Sequence changes in a minibinder against a putative anti-sigma factor antagonist

The starting design is a 72-residue helical minibinder, modelled with its first three helices and nearby loops lying against a putative anti-sigma factor antagonist from Ilumatobacter. All structures and binding effects described here are computed rather than measured.

Target sequence: MREPSGQLDLEIVVRGEIGHPRAELRVAGEFDRLQVGRFDKAATALSEAIEQLTVDLSRTTIIDSAALGSLVRLRHALDRRGCTLRVVVATPFQETVLRVSGLFDFLGVEVGDRP

Starting design: SEEEESERNKRQLRRMMRNMAKDPDEFADFFDPREFYERLSRYYSALEELGENREGITREDVREAMEEAEEQ

Backbone model:
């Protein structure tokens, strides 16, 4: 990685059955205030055509409150479209942050396998 | 390693506290930074009473992170 701090990598995987399209937005690197705009744009574009969006944070090294706010806005946007949100985290600290913030159930958080 | 994971968690904690202190109005509608700090402190205090330490973070780490953030 040659980029300075604040880099965010987004990988999009579209899957699903006929009539039940789904997408996975895999987030790697630092998901912070500098990167929220990129995340919001990608998630919004995907949500227009799918019935479930999974946001996978398992490779994310930094998540801050701006990132949490982005996820909250996303949940509200997906609700308006009838699209289900799932958020995957992989570390105990990520899990604690989401539980203590009161967002665990609201965001549909699942704890994934750690490496 | 556990040490590397612990230091990563502490770095993320400090960064979260700093960002919340710098831009409190951005999060006011859905996320109360003061309540988050209080809940996090209670969480790690409870882990201390149980003798558990999954994350390598102590209540003192939380207090120090908040104090650093308030100095900015």

Binder helix 1 runs past target Ile62, Asp64 and Phe93, with its Arg15 reaching the target's acidic Glu30 and Asp32. Binder Asp23 and Glu26 pair with target Arg33, while binder Phe27, Phe30 and Phe31 cover the target helix from Ser65 to Val72. From helix 3, binder Phe36, Arg39, Leu40 and Tyr43 face the target surface around Thr96 and Val100. Each variant is made from, and compared with, the working design, meaning the best design up to that point.

(1) Binding-wise, the Phe36 to Ser variant is predicted to be severely impaired. Binder Phe36 rests against target Val97, Val100 and Ser101, and with serine there the binder has no reliable placement. A small polar side chain probably leaves this largely hydrophobic patch uncovered. The starting design remains the working design.

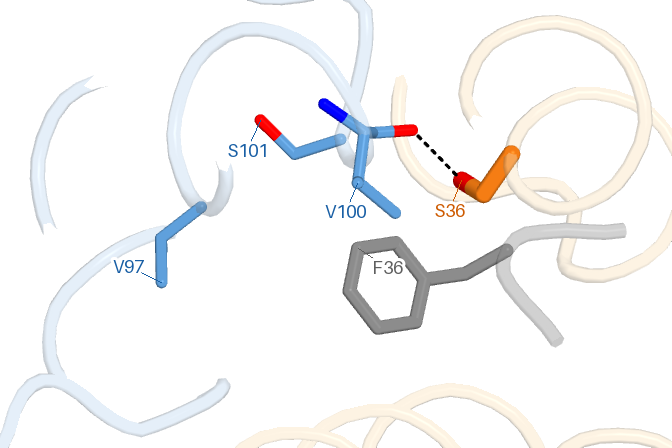
Binder Phe36 to Ser beside target Val97, Val100 and Ser101, with the old side chain gray, the new one orange and target residues blue. The close-ups each come from a single predicted structure, whose polar contacts are dashed; the discussion ignores those that don't recur across predictions.

(2) The short version for Phe30 to Asn with Ile57 to Gln: much worse predicted binding. Both are binder loop residues, with Phe30 touching target Gly69 and Val72, and Ile57 touching target Phe93. The variant yields no dependable model of the complex. Exchanging hydrophobic side chains for amides plausibly removes useful packing, although the loss cannot be assigned to either change. Neither is kept.

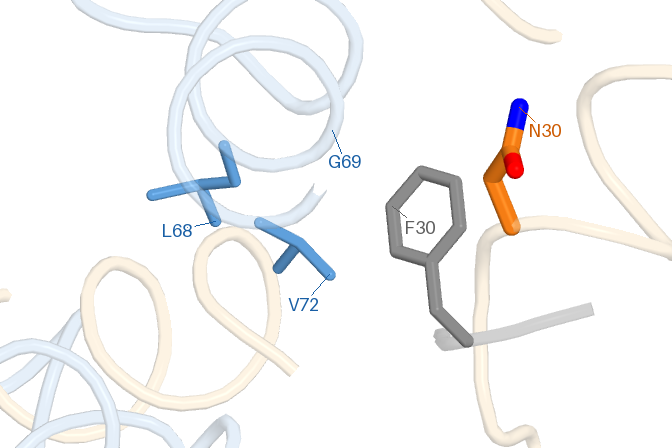
Binder Phe30 to Asn near target Leu68, Gly69 and Val72, with the variant laid onto the earlier design's pose.

(3) With Arg15 changed to His, the complex is predicted to stay about as strong as before. Binder Arg15 forms salt bridges with target Glu30 and Asp32 and leans on Ile62. Histidine gives up the bridges but lies against target Ile62 and Asp64. The bridges may contribute little net stability, as is common where water competes for charged groups. Arg15 stays.

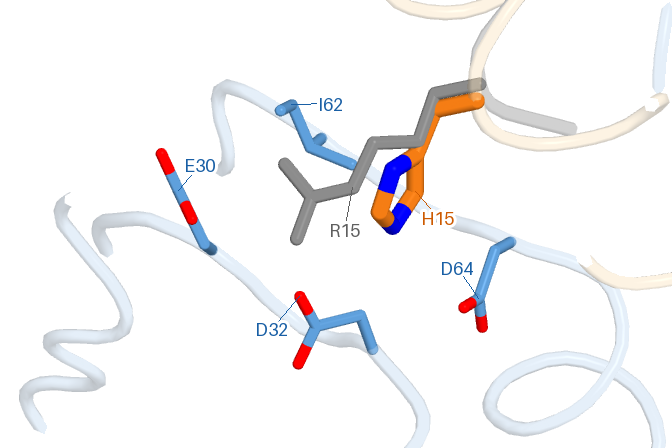
Binder Arg15 to His among target Glu30, Asp32, Ile62 and Asp64.

(4) As far as binding the target goes, Asp23 to Tyr with Phe31 to Ile is predicted to be beneficial. In the loop before binder helix 2, Tyr23 keeps contact with target Arg33 without the former salt bridge; aromatic rings often sit favorably against arginine. Binder Ile31 retains target Ser101 but no longer reaches Ser65 or Leu68. Binder Phe30 takes up the Leu68 contact, while binder Phe27 leaves target Ala66. Either change could supply the gain, and both enter the working design.

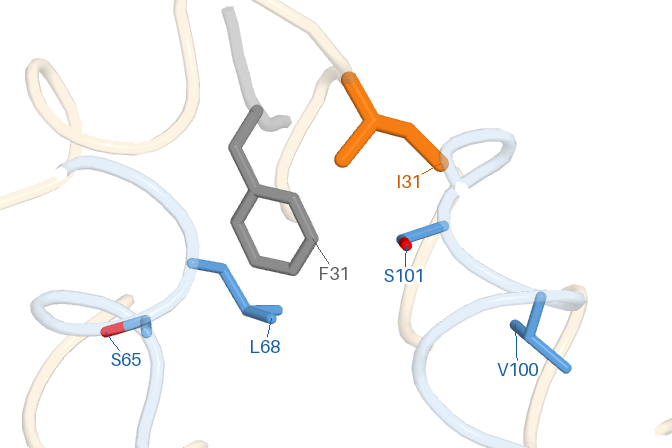
Binder Phe31 to Ile with target Ser65, Leu68, Val100 and Ser101.

(5) Glu26 to Leu with Leu40 to Met leaves the design a weaker binder in the prediction. On binder helix 2, Leu26 still touches target Ala66 but cannot continue the salt bridge to Arg33. Binder Met40 meets target Val100 as leucine does, and binder Met20 gains contact with target Ser65. The missing charge pair is a plausible cause, though methionine may also fit less well. Both changes are dropped.

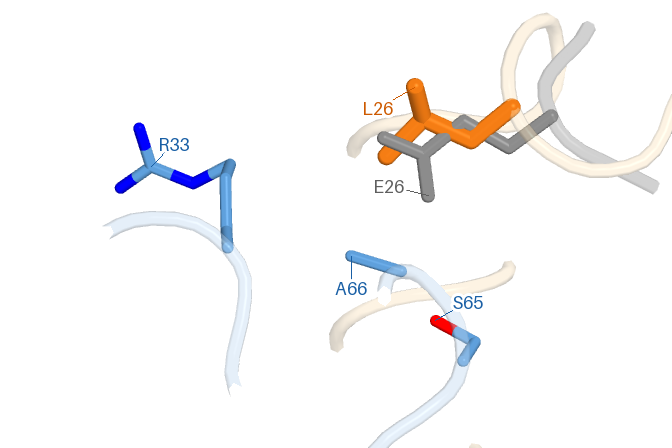
Binder Glu26 to Leu beside target Arg33, Ser65 and Ala66.

(6) In terms of binding, the Phe36 to His variant is computed to be greatly impaired. Histidine preserves the contacts with target Val100 and Ser101. Elsewhere, binder Phe30 gains target Gly69 and binder Glu26 loses target Ala66. These small shifts do not explain so large a loss, but a more polar ring may be costly to bury here. Phe36 is retained.

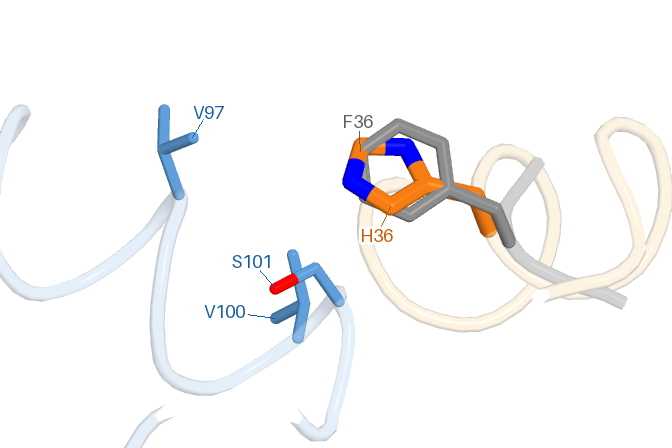
Binder Phe36 to His with target Val97, Val100 and Ser101.

(7) In short, for Arg39 to Lys, the prediction is essentially no change in binding. Binder Arg39 lies against target Val100 and donates a hydrogen bond to its backbone, whereas lysine keeps only the packing. Binder Met20, Phe27 and Phe30 gain contacts with target Ser65, Ala66 and Gly69, respectively, as binder Glu26 leaves Ala66. The hydrogen bond may be minor, or these adjustments may offset its loss. The working design is unaltered.

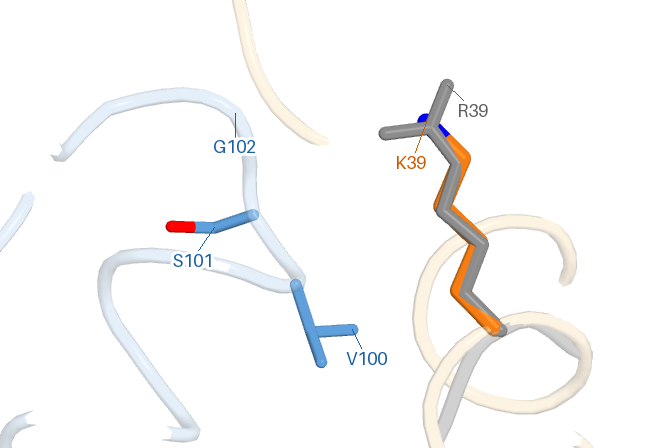
Binder Arg39 to Lys near target Val100, Ser101 and Gly102.

(8) After Arg11 to Lys and Tyr43 to Arg, the modelled complex holds together about as well as before. Binder Arg11, on helix 1, only grazes target Ile62, and lysine makes no lasting contact. Binder Tyr43 touches and hydrogen-bonds to target Thr96, while Arg43 instead meets target Val100 and approaches the like-charged Arg99. The tyrosine's interactions thus appear replaceable, at least in this pairing. Neither change is carried forward.

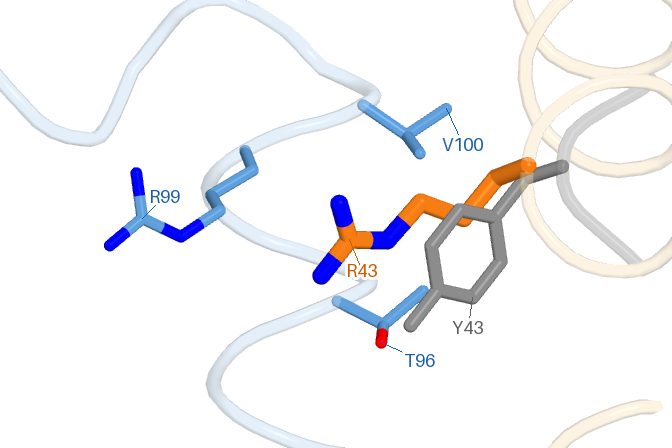
Binder Tyr43 to Arg with target Thr96, Arg99 and Val100.

(9) Glu26 to Lys with Phe36 to Tyr is expected to make the design a far weaker binder. No trustworthy bound arrangement emerges, so the new contacts are unknown. Lysine would put a positive charge where binder Glu26 pairs with target Arg33, and tyrosine would add a hydroxyl to the ring beside target Val100 and Ser101. Either could be harmful, and both are discarded.

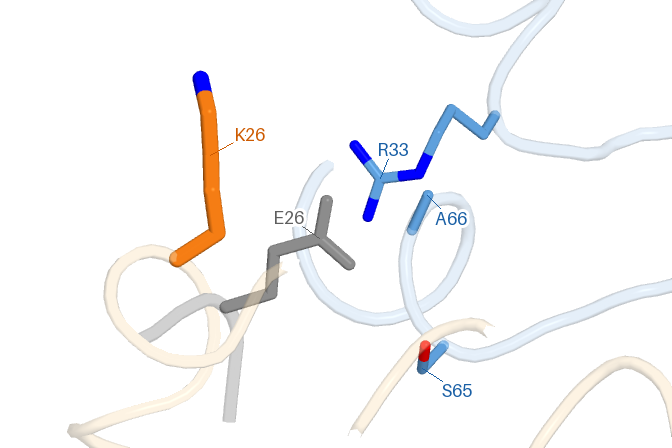
Binder Glu26 to Lys near target Arg33, Ser65 and Ala66, with the variant superimposed on the earlier design's pose.

(10) Binding-wise, the Tyr43 to Val variant is predicted to be strongly impaired. The working design contacts target Thr96 through Tyr43, but the variant cannot be placed with confidence. Because arginine is tolerated here in variant 8, losing the tyrosine is unlikely to be the whole explanation. Valine, nonpolar and branched close to the backbone, may suit this helical site poorly. The change is not kept.

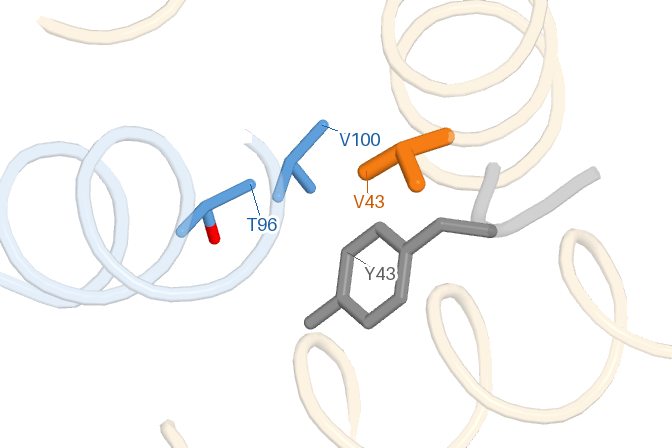
Binder Tyr43 to Val beside target Thr96 and Val100.

(11) The short version for Arg15 to His with Arg39 to Phe: worse predicted binding. Binder His15 keeps target Ile62 but loses Asp64 and the salt bridges to Glu30 and Asp32. Binder Phe39 touches target Thr96 and Val100 without the backbone hydrogen bond. Binder Asn19 gains contacts with target Asp64 and Ser65, while binder Asn9, Phe30 and Phe36 lose target Phe93, Leu103 and Ser101, respectively. His15 alone is neutral in an earlier design, which suggests that Phe39 or the combination is responsible. Both arginines stay.

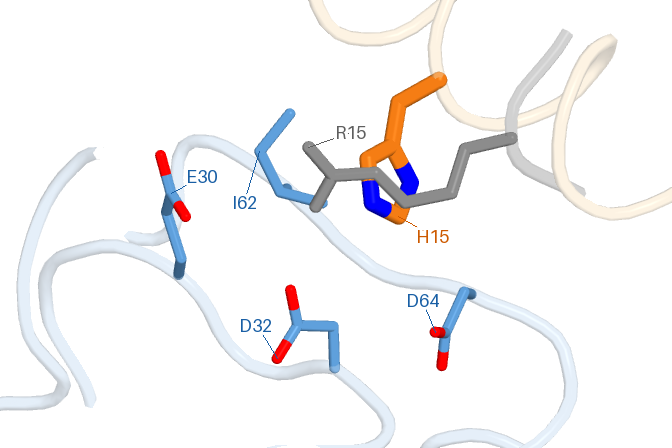
Binder Arg15 to His with target Glu30, Asp32, Ile62 and Asp64.

(12) Owing to Tyr23 to Gln, the modelled complex weakens. Binder Tyr23 lies against target Arg33, whereas glutamine finds no persistent partner, and the salt bridge from binder Glu26 to Arg33 also disappears. The ring may therefore help hold the arginine where the acid can reach it. Tyr23 remains in the working design.

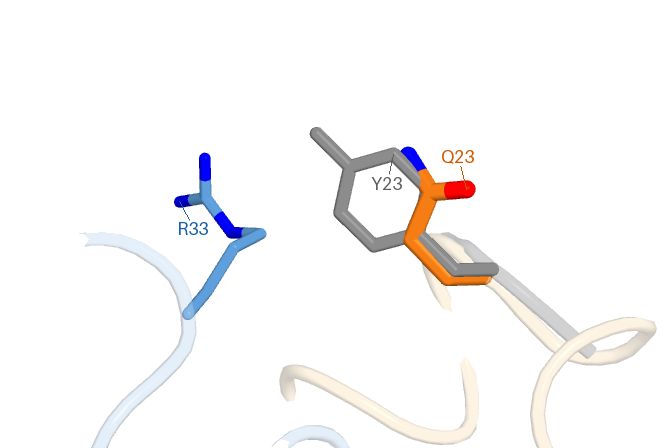
Binder Tyr23 to Gln beside target Arg33.

(13) For binding to the target, Gln12 to His is computed to be beneficial. On binder helix 1, Gln12 contacts target Ile62 and Phe93 and hydrogen-bonds to the backbone of Ile63. Histidine preserves all of this and adds packing against Ile63, while binder Glu5 gains a salt bridge with target Arg114. A flat ring that can still hydrogen-bond seems well matched to a site combining exposed backbone with hydrophobic side chains. His12 joins the working design.

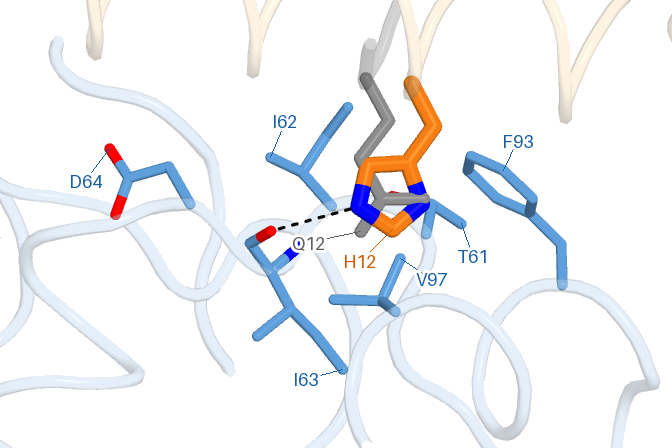
Binder Gln12 to His among target Thr61, Ile62, Ile63, Asp64, Phe93 and Val97.

(14) Glu5 to Gln with Phe36 to Tyr leaves the design a much weaker binder in the prediction. Uncharged Gln5 on binder helix 1 loses the bridge to target Arg114, and binder Tyr36 keeps target Ser101 but loses Val100. Binder Glu26 also loses its contacts with target Ser65 and its hydrogen bond to the Ala66 backbone. The other results at position 36 cast suspicion on tyrosine, although it is not tested alone. Neither change is adopted.

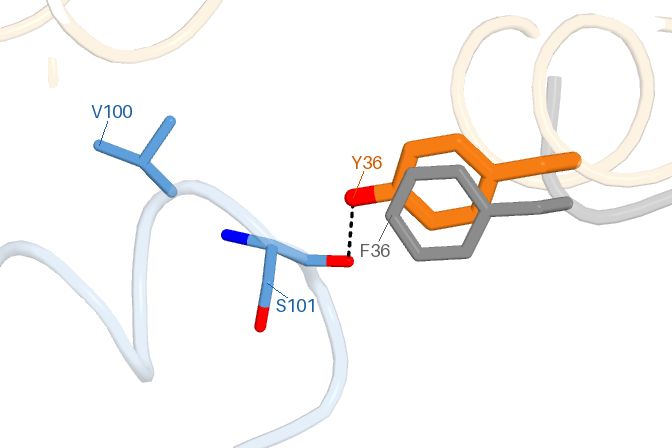
Binder Phe36 to Tyr near target Val100 and Ser101, with the old binder laid onto the new pose.

(15) In binding terms, the Leu40 to Gly variant is expected to be severely impaired. Binder Leu40 sits against target Val100, and with glycine the complex has no well-defined arrangement. Glycine removes the hydrophobic side chain and favors a flexible backbone, so it may undermine both the contact and helix 3 itself. Leu40 is retained.

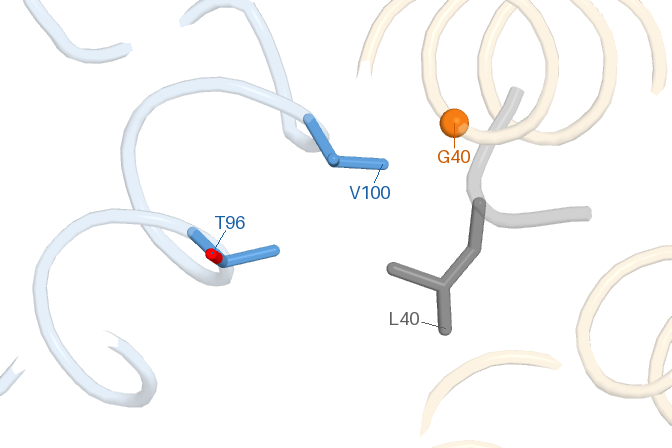
Binder Leu40 to Gly with target Thr96 and Val100.

(16) In brief, for Glu26 to Asp with Tyr43 to Asn, the prediction is better binding. Binder Asp26 keeps the salt bridge to target Arg33, the packing against Ser65 and Ala66, and the hydrogen bonds to Ser65 and the Ala66 backbone. Binder Asn43 loses the hydrogen bond to target Thr96 and only brushes Thr96 and Val100, while neighboring binder Tyr44 gains contact with target Phe93. The shorter acid may sacrifice less flexibility on binding, or the new aromatic contact may help, but the effects cannot be separated. Both changes are carried forward.

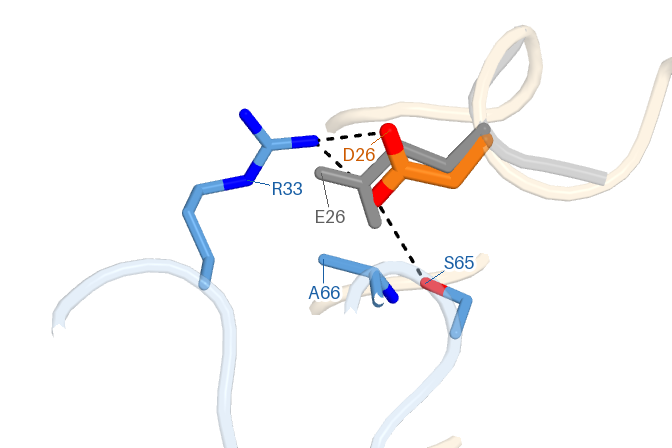
Binder Glu26 to Asp beside target Arg33, Ser65 and Ala66.

Variant 16 is the best design overall, combining Gln12 to His, Asp23 to Tyr, Glu26 to Asp, Phe31 to Ile and Tyr43 to Asn. It is predicted to bind far better than the starting design, and its interface is modelled with confidence.

Final design: SEEEESERNKRHLRRMMRNMAKYPDDFADFIDPREFYERLSRNYSALEELGENREGITREDVREAMEEAEEQ

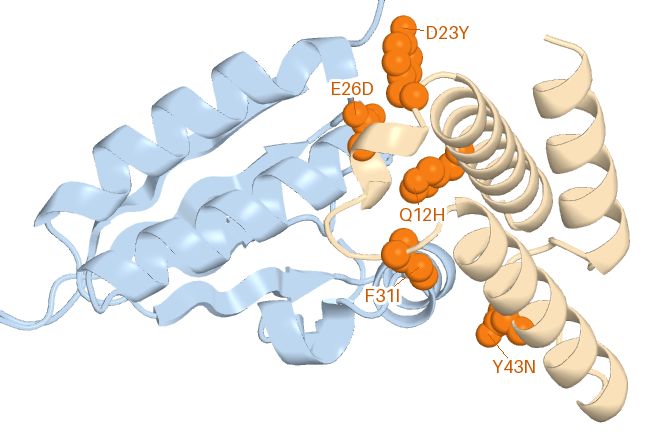
The whole final complex, with the target pale blue, the binder pale orange and the side chains that differ from the start as orange spheres.

The predictions favor a binder that covers target Val100 and Ser101 with hydrophobic side chains, above all Phe36, supported by Leu40. Near target Arg33 they favor an aromatic residue at binder position 23 and an acid at 26, where aspartate also engages target Ser65 and Ala66. At binder position 12 they prefer histidine, which combines backbone hydrogen bonding with packing against target Ile62, Ile63 and Phe93. Binder Phe30, against target Leu68, Val72 and Leu103, and binder Ile57, against target Phe93, appear worth keeping hydrophobic, though they are tested only together.

Binder positions 15 and 39 are more forgiving, accepting histidine and lysine, respectively, without predicted gain or loss. Position 43 accommodates tyrosine and, in paired changes, arginine or asparagine, all of which carry polar groups. The predictions argue against smaller or more polar replacements for binder Phe36, and against glycine at 40, valine at 43 and glutamine at 23. With less certainty, because other changes accompany them, they also disfavor removing the negative charge at 26 and placing phenylalanine at 39.